Nanobody designs against a VapC family toxin

The surface covered by the nanobody was made of two helices, their adjoining loops and short stretches of strand, with hydrophobic side chains lying among lysines and exposed backbone. It belonged to a VapC family toxin from a type II toxin-antitoxin system of a Nitrospirota bacterium. All structures and binding effects here were predicted from modelled interfaces, and none was measured.

Target sequence: MTETVFVDSFAWIAAINKSDDYHEISLKAIETFLKNGIKLITSNYVIIETINALSKAEFRKAVAEFVDKLEKSPSVEIITITDEIYNNAWMLYQQRMDKDWGITDCTSFEVMRIFNIKKAFTNDKHFEQAGYFLVLK

Starting nanobody: EVQLVESGGGLVQPGGSLRLSCAASDYTFSTYSMGWYRQAPGKGREFVAAIFPGGNTRYADSVKGRFTISRDNSKNTVYLQMNSLRAEDTAVYYCAAFESVLLGPDYWGQGTQVTVSS

Co-folded model of the target and the binder:
């Protein structure tokens, strides 16, 4: 069975932005995952969040090129958030009145639940709070 | 710059088989990931299969169990064995080469037509 890691916007932002403190670490980790046969999964909502986080004009070309190539990559599966996934994520959002989880996080948790993914490539503690292991600690 | 030339396309009946070949011009072939993409009329190019320098492979769900990608580094050639062909496999098939293991293709061939028809 192939091991799978969910990739959050933190990792994509770091991979795109050469000035990010985690740029080299993120690229090296991704290359190591792929070398070891690990499948990478993300979602279209995570991609949207990544694009929006790098909205400044100076990033426009780099973001567009990266996303265009990522969408054609055999190494990454980009899950489309369906109405079913969204509705389940929305229910989770409503149930956890005690958490600061955004709706994008809740859709990520639902994808991880459906695909039985235990590990996330992120430094976002919300994933840890939801019971997932962070592969970049 | 890598030049890629596909061959082996043609007309085949449903349930039949074809083997596509892609010859690469670059002496550093063994360092590239290689792949096959296809484009049906009126649609964008879609991923079919990839083989990485270490030998790991990836397949689109629609072709798993029917198609096999392989490479021969001594001949700078990548192959796609297509079995149990279906009408929906009809497309122009493109060979592709990747500089990055993460990102999609940097180089494309001109394509070879595969038609699956009764």
């Amino acid at each position: 069975m192939t091991e799978t890691v969910f990739v959050d916007s933190f990792a994509w932002i770091a991979a795109i932005n050469k000035s990010d403190d985690y740029h080299e670490i993120s690229l090296k980790a991704i290359e190591t995952f792929l070398k070891n046969g690990i499948k990478l999964i993300t979602s279209n909502y995570v991609i949207i969040e990544t694009i929006n986080a790098l909205s400044k004009a100076e990033f426009r070309k780099a973001v567009a090129e990266f996303v265009d190539k990522l969408e054609k990559s055999p190494s990454v599966e980009i899950i489309t958030i369906t109405d079913e996934i969204y509705n389940n994520a929305w229910m989770l959002y409503q149930q956890r009145m005690d958490k600061d989880w955004g709706i994008t996080d809740c859709t990520s948790f639902e994808v991880m639940r459906i695909f039985n993914i235990k590990k996330a490539f992120t430094n976002d503690k919300h994933f840890e709070q939801a019971g997932y292991f962070l592969v970049l600690k | 710059e890598v030049q890629l030339v596909e061959s082996g396309g043609g007309l085949v009946q449903p349930g039949g088989s074809l083997r596509l070949s892609c010859a690469a011009s670059d002496y550093t072939f063994s360092t590239y990931s290689m792949g096959w993409y296809r484009q049906a009329p009126g649609k964008g190019r879609e991923f079919v299969a990839a083989i990485f320098p270490g030998g790991n492979t990836r397949y689109a769900d629609s072709v798993k169990g029917r198609f096999t990608i392989s490479r021969d580094n001594s001949k700078n050639t990548v192959y796609l064995q297509m079995n149990s062909l279906r009408a929906e496999d009809t497309a122009v098939y493109y060979c592709a080469a990747f500089e990055s293991v993460l990102l999609g293709p940097d180089y494309w061939g001109q394509g070879t037509q595969v038609t699956v028809s009764s």

Residues are numbered sequentially along each chain, without an antibody scheme. At the start, the binder's CDR3 laid V101, L102 and L103 against the target's helices and formed a salt bridge from D106 to target K69. Binder F47, A50 and F98 gathered around target P74. Each design was made from, and compared with, the best one so far, called the baseline.

The first change, S100E in CDR3, had a negative predicted effect. The serine had made no steady contact with the target, and the variant could not be docked with confidence, so the contacts offered no explanation.

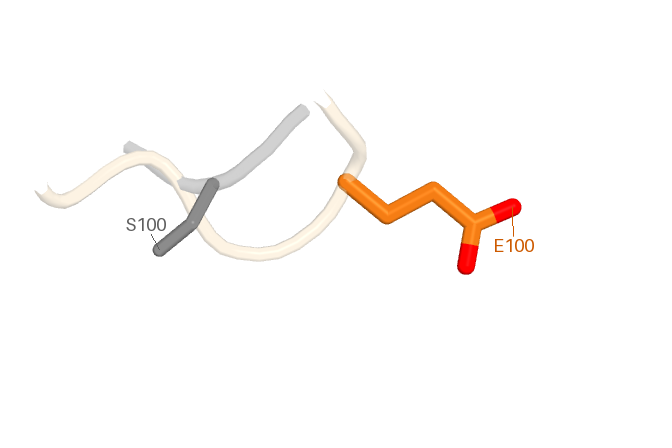
S100E on the baseline pose, with the old side chain gray and the new one orange; target residues, blue in these close-ups, are too distant to appear here. The close-ups each come from a single predicted structure, whose polar contacts are dashed; the text counts only contacts that most of the models share.

With R58I/L102F/L103K/G104L, the modelled interaction got much weaker, and no reliable pose emerged. In CDR2, R58 had hydrogen-bonded to the backbone of target I38, which an isoleucine side chain cannot do. L102 had packed against target W12, I30, L34 and L70, and L103 against F66, K69 and L70, while G104 had bonded to the K69 backbone. Adding charge and bulk to this close-fitting segment probably disrupted it, though no one change could be blamed.

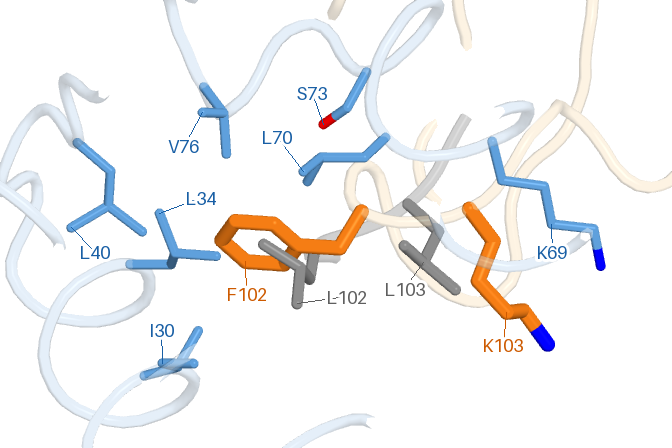
L102F and L103K on the baseline pose, near target I30, L34, K69 and L70.

A50P/V101S/L102G/P105K had a strongly negative predicted effect and left the binder's placement uncertain. V101 had rested on target L34, and L102 had reached into the hydrophobic patch beside it. Serine and glycine would cover far less of that surface. Moving proline out of CDR3, where it grazed target K72, and into CDR2 beside target P74 may also have altered both loops.

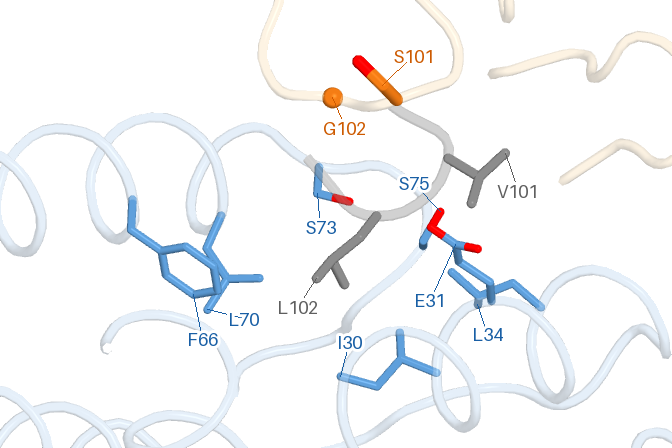
L102G and V101S on the baseline pose, near target I30, L34, L70 and S75.

N56S/L102I/L103F/P105L made the modelled interaction far weaker, without a dependable pose. Binder N56 and P105 had only brushed the target, whereas the two leucines had been well packed. Their replacements were still hydrophobic, which suggested that shape mattered too: isoleucine branches closer to the backbone, and phenylalanine is larger and flat.

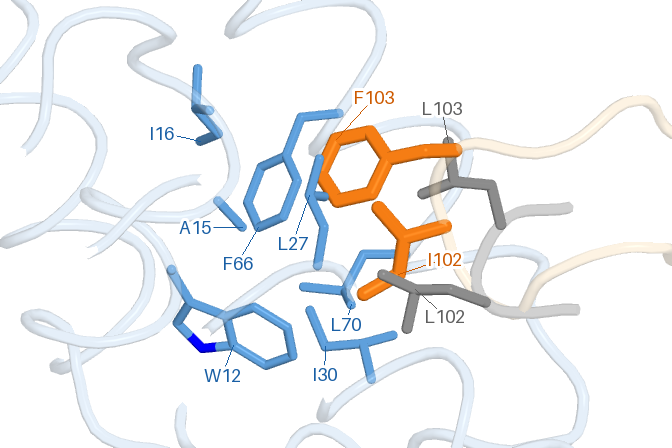
L102I and L103F, with target W12, I30, F66 and L70.

For N56Y in CDR2, the predicted effect was positive. The asparagine had scarcely reached target K35, but the tyrosine packed against both L34 and K35. An aromatic ring suits a leucine and the hydrocarbon stem of a lysine, and this extra coverage apparently outweighed the contacts that binder L102 lost with target L34 and L70. This design became the baseline.

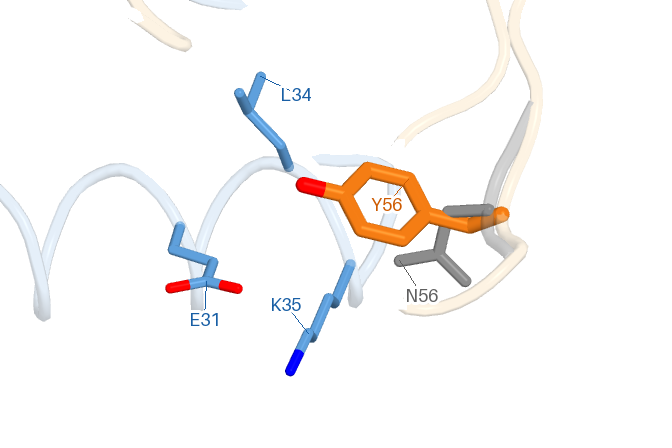
N56Y, with the old binder laid onto the new pose, beside target E31, L34 and K35.

S100E, repeated on the new baseline, weakened the modelled interaction. Neither serine nor glutamate held a steady contact with the target, so the loss could not be traced to the interface.

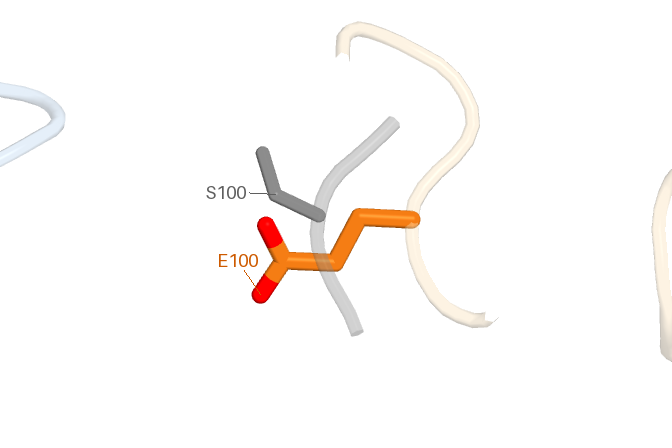
S100E, with no target residue close enough to be drawn.

The predicted effect of S100D/V101F/L102I/P105F was strongly negative, and the pose was unresolved. In the baseline, V101 lay on target L34 and L102 on W12, I30 and V76, with their backbones bonded to S75 and S73 respectively. Two new rings and a differently branched side chain may have kept CDR3 from approaching so closely.

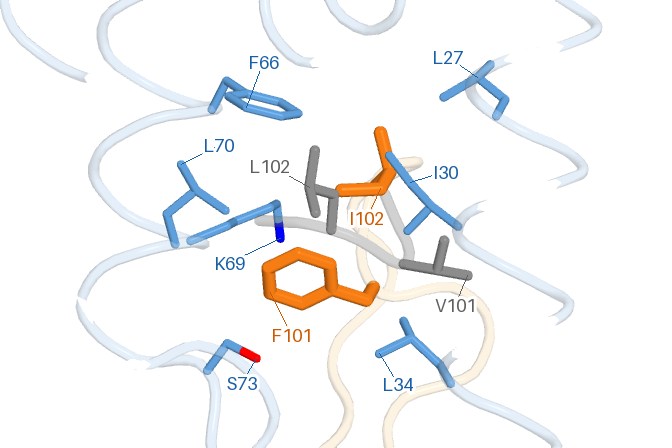
L102I and V101F, with target L27, I30, L34 and S73.

Y56D/R58I/F98Y/D106H gave a much weaker modelled interaction and no trustworthy placement. The changes removed the ring lying on target L34 and K35, the arginine now bonded to the backbone of target P74, and the acid paired with target K69. They also added a hydroxyl to F98, which had packed on P74. Any of these could have contributed.

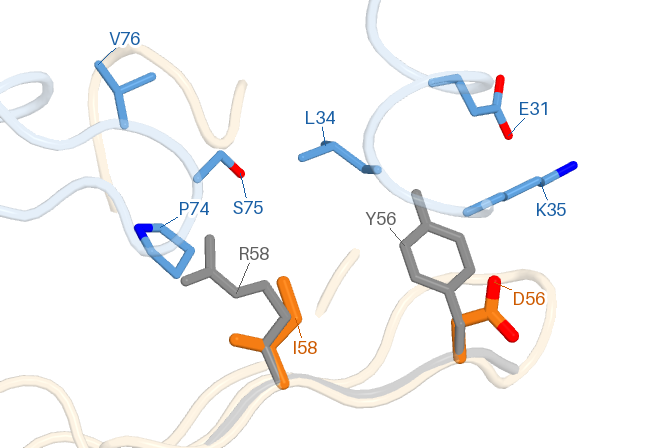
R58I and Y56D on the baseline pose, near target L34, K35 and P74.

M34R, in the binder's CDR1, had a large negative predicted effect, with no convincing pose. The methionine had no lasting contact with the target. This position usually points into a nanobody's core, so a buried charge may have disturbed the fold that supports the loops.

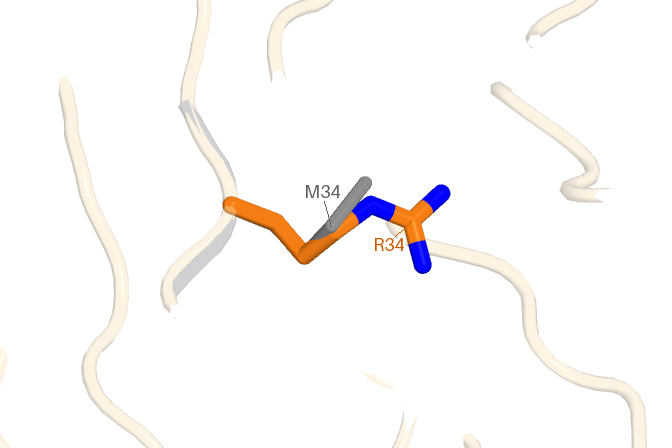
M34R on the baseline pose, with no target residue close enough to be drawn.

After R58K, the modelled interaction got weaker. Lysine kept the hydrogen bond to the backbone of target P74 and also packed against that proline, but binder Y56 lost its contact with target K35. Keeping the charge and the bond was not enough, perhaps because arginine's longer, flat-ended side chain positioned CDR2 better.

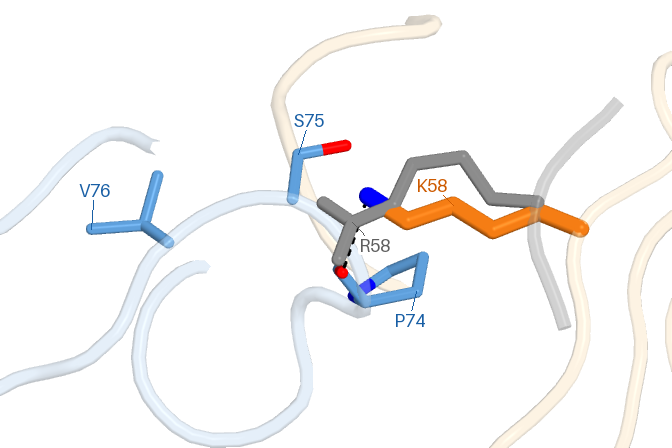
R58K, beside target P74, S75 and V76.

F52Y/Y56Q/F98D/V101L was strongly negative in its predicted effect and could not be placed reliably. Binder F52 had been only marginally involved, but Y56 and V101 had covered target L34, and F98 had covered P74. Aspartate is a poor partner for a nonpolar proline ring, making F98D one plausible cause among several.

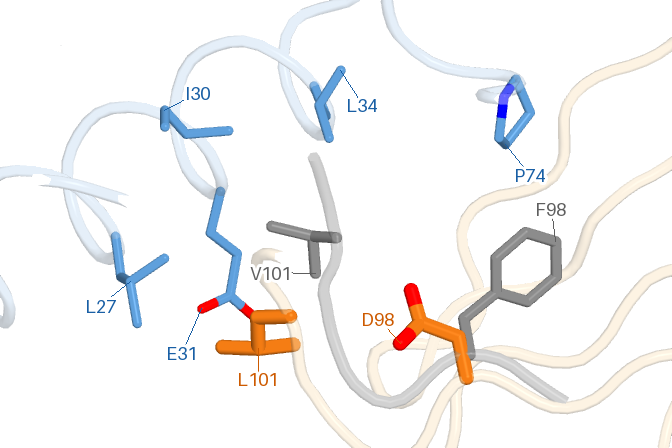
V101L and F98D on the baseline pose, near target L27, I30, L34 and P74.

L103E alone left the modelled interaction far weaker and the pose in doubt. The leucine had sat among target F66, K69 and L70. Although the lysine might seem to invite an acid, the two hydrophobic residues probably made this a costly place to strip water from a carboxylate.

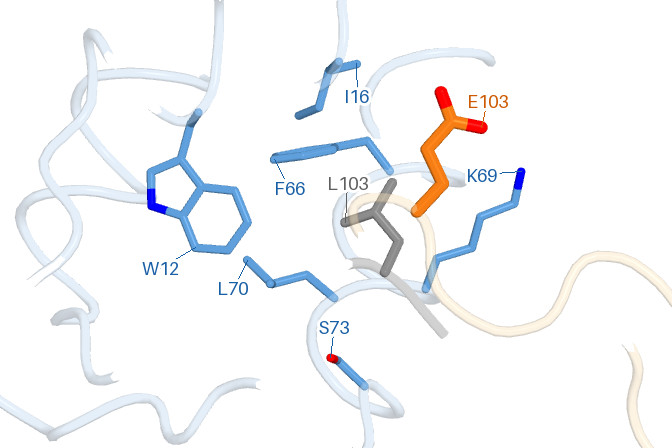
L103E on the baseline pose, near target F66, K69 and L70.

A50I/Y56N/R58E/L103E likewise had a strongly negative predicted effect, with no settled pose. L103E had already been damaging by itself, so little could be learned about its companions. They added bulk beside target P74, undid the tyrosine gain, and replaced the arginine with an acid unable to donate its hydrogen bond.

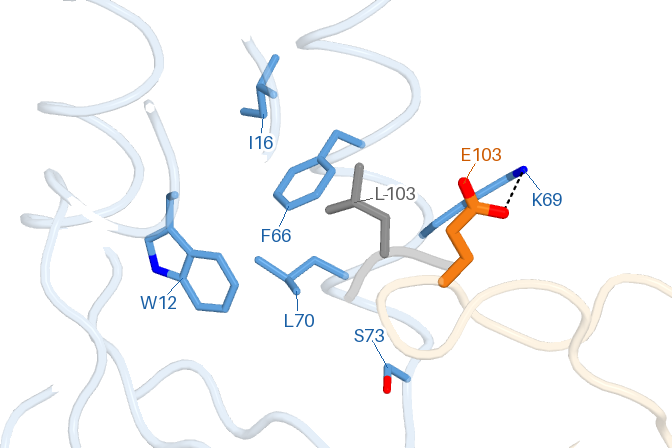
L103E, with target W12, F66, K69 and L70.

The modelled interaction weakened sharply with F52N/Y56R/R58V/G104K, and docking was inconclusive. Arginine replaced the ring beside target K35, and lysine replaced the glycine bonded to the backbone of target K69. Both put positive charge near a target lysine, so repulsion may have added to the loss of packing and of the bond from binder R58.

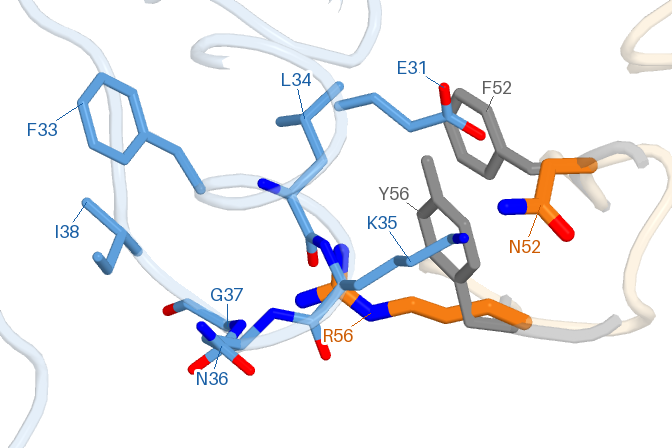
Y56R and F52N on the baseline pose, near target E31, L34, K35 and G37.

For F52T/Y56F/L103H/D106L, the predicted effect was again strongly negative and the pose unreliable. Histidine brought a polar ring to the site lined by target F66 and L70, while D106L removed the acid that had paired with target K69. With those changes present, the design could not show whether the hydroxyl of binder Y56 mattered.

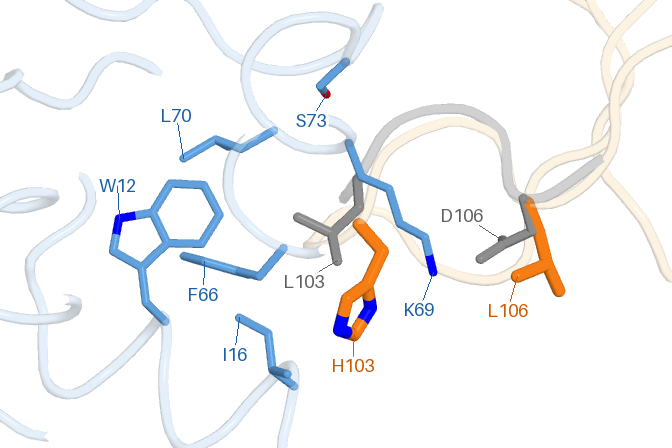
L103H and D106L on the baseline pose, near target F66, K69 and L70.

L103F by itself produced a much weaker modelled interaction, and no credible pose was found. Phenylalanine kept the hydrophobic character of the leucine it replaced among target F66, K69 and L70. Taken with L103E, this suggested that the site required leucine's size and shape as well as a nonpolar side chain.

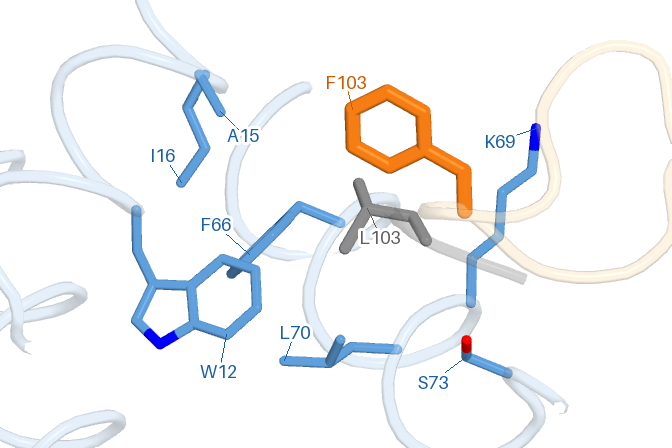
L103F, with target W12, I16, F66, K69 and L70.

Y56Q had a negative predicted effect. Where tyrosine had packed on target L34 and K35, glutamine only skimmed K35 and G37. Binder L102 regained target L34 and L70, while binder W108 lost target K72. The pattern resembled the starting design with its asparagine, supporting the inference that a ring served this spot better than an amide.

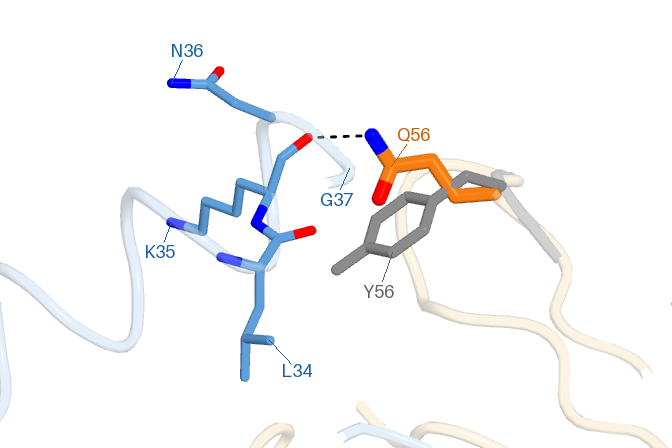
Y56Q, with the old binder laid onto the new pose, beside target L34, K35 and G37.

With S33V/G54P/S100E/V101T, the modelled interaction got much stronger. Binder G54 had made no steady contact, whereas P54 packed on target K35 and may have stiffened CDR2. T101 lay against target L27, in place of valine's contacts with L34 and S75. E100 just reached target K69, and binder V33, like the serine before it, made no steady contact.

The neighbours shifted too. Binder Y56 left target K35, packed on G37 and hydrogen-bonded to the L34 backbone, while binder R58 bonded to the G37 backbone. Binder A50 lost target P74, and binder L102 lost target W12. No single change could be credited, particularly as S100E had twice been unfavorable alone. All four were carried forward.

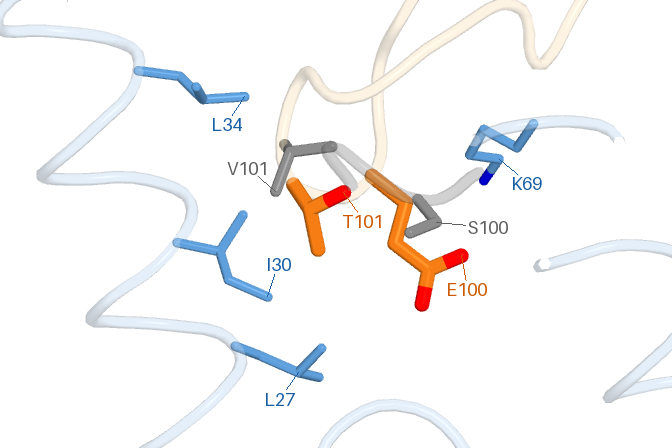
V101T and S100E, with target L27, I30, L34 and K69.

That design, S33V/G54P/N56Y/S100E/V101T relative to the start, was the best overall. Its predicted interaction was far stronger than the original's, although its interface was modelled with only moderate confidence.

Final nanobody: EVQLVESGGGLVQPGGSLRLSCAASDYTFSTYVMGWYRQAPGKGREFVAAIFPPGYTRYADSVKGRFTISRDNSKNTVYLQMNSLRAEDTAVYYCAAFEETLLGPDYWGQGTQVTVSS

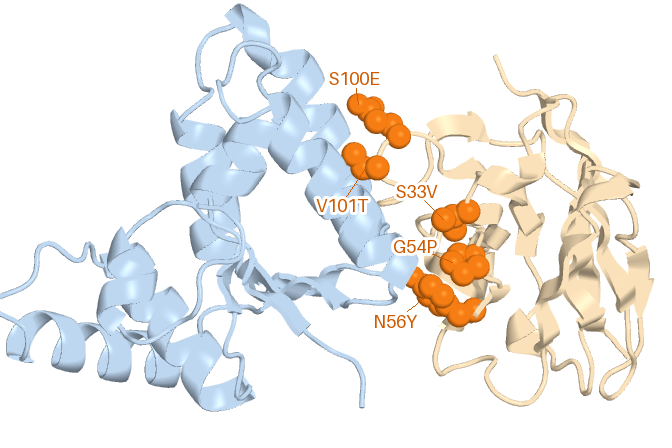
The final complex, with the target pale blue, the binder pale orange and the side chains that differ from the start as orange spheres.

On this target, the predictions favored a closely fitted, aliphatic CDR3 tip. Binder L103 had the clearest support, ending against target I30, L34, F66, K69 and L70 with a backbone bond to S73, while L102 covered L34 and K35. In CDR2, they favored tyrosine over an amide at 56 and arginine over lysine at 58, both ending with hydrogen bonds to exposed target backbone. The best model also had binder F47 and F98 on target P74, binder Y37, P105 and W108 on target K72, and an acid at binder 106 paired with target K69, though none of these was tested alone. Binder V33, P54, E100 and T101 were supported only as a set. The predictions argued against an acid or an aromatic ring at binder 103, arginine at binder 34, glutamate at binder 100 on its own, and combinations that replaced several established contacts at once.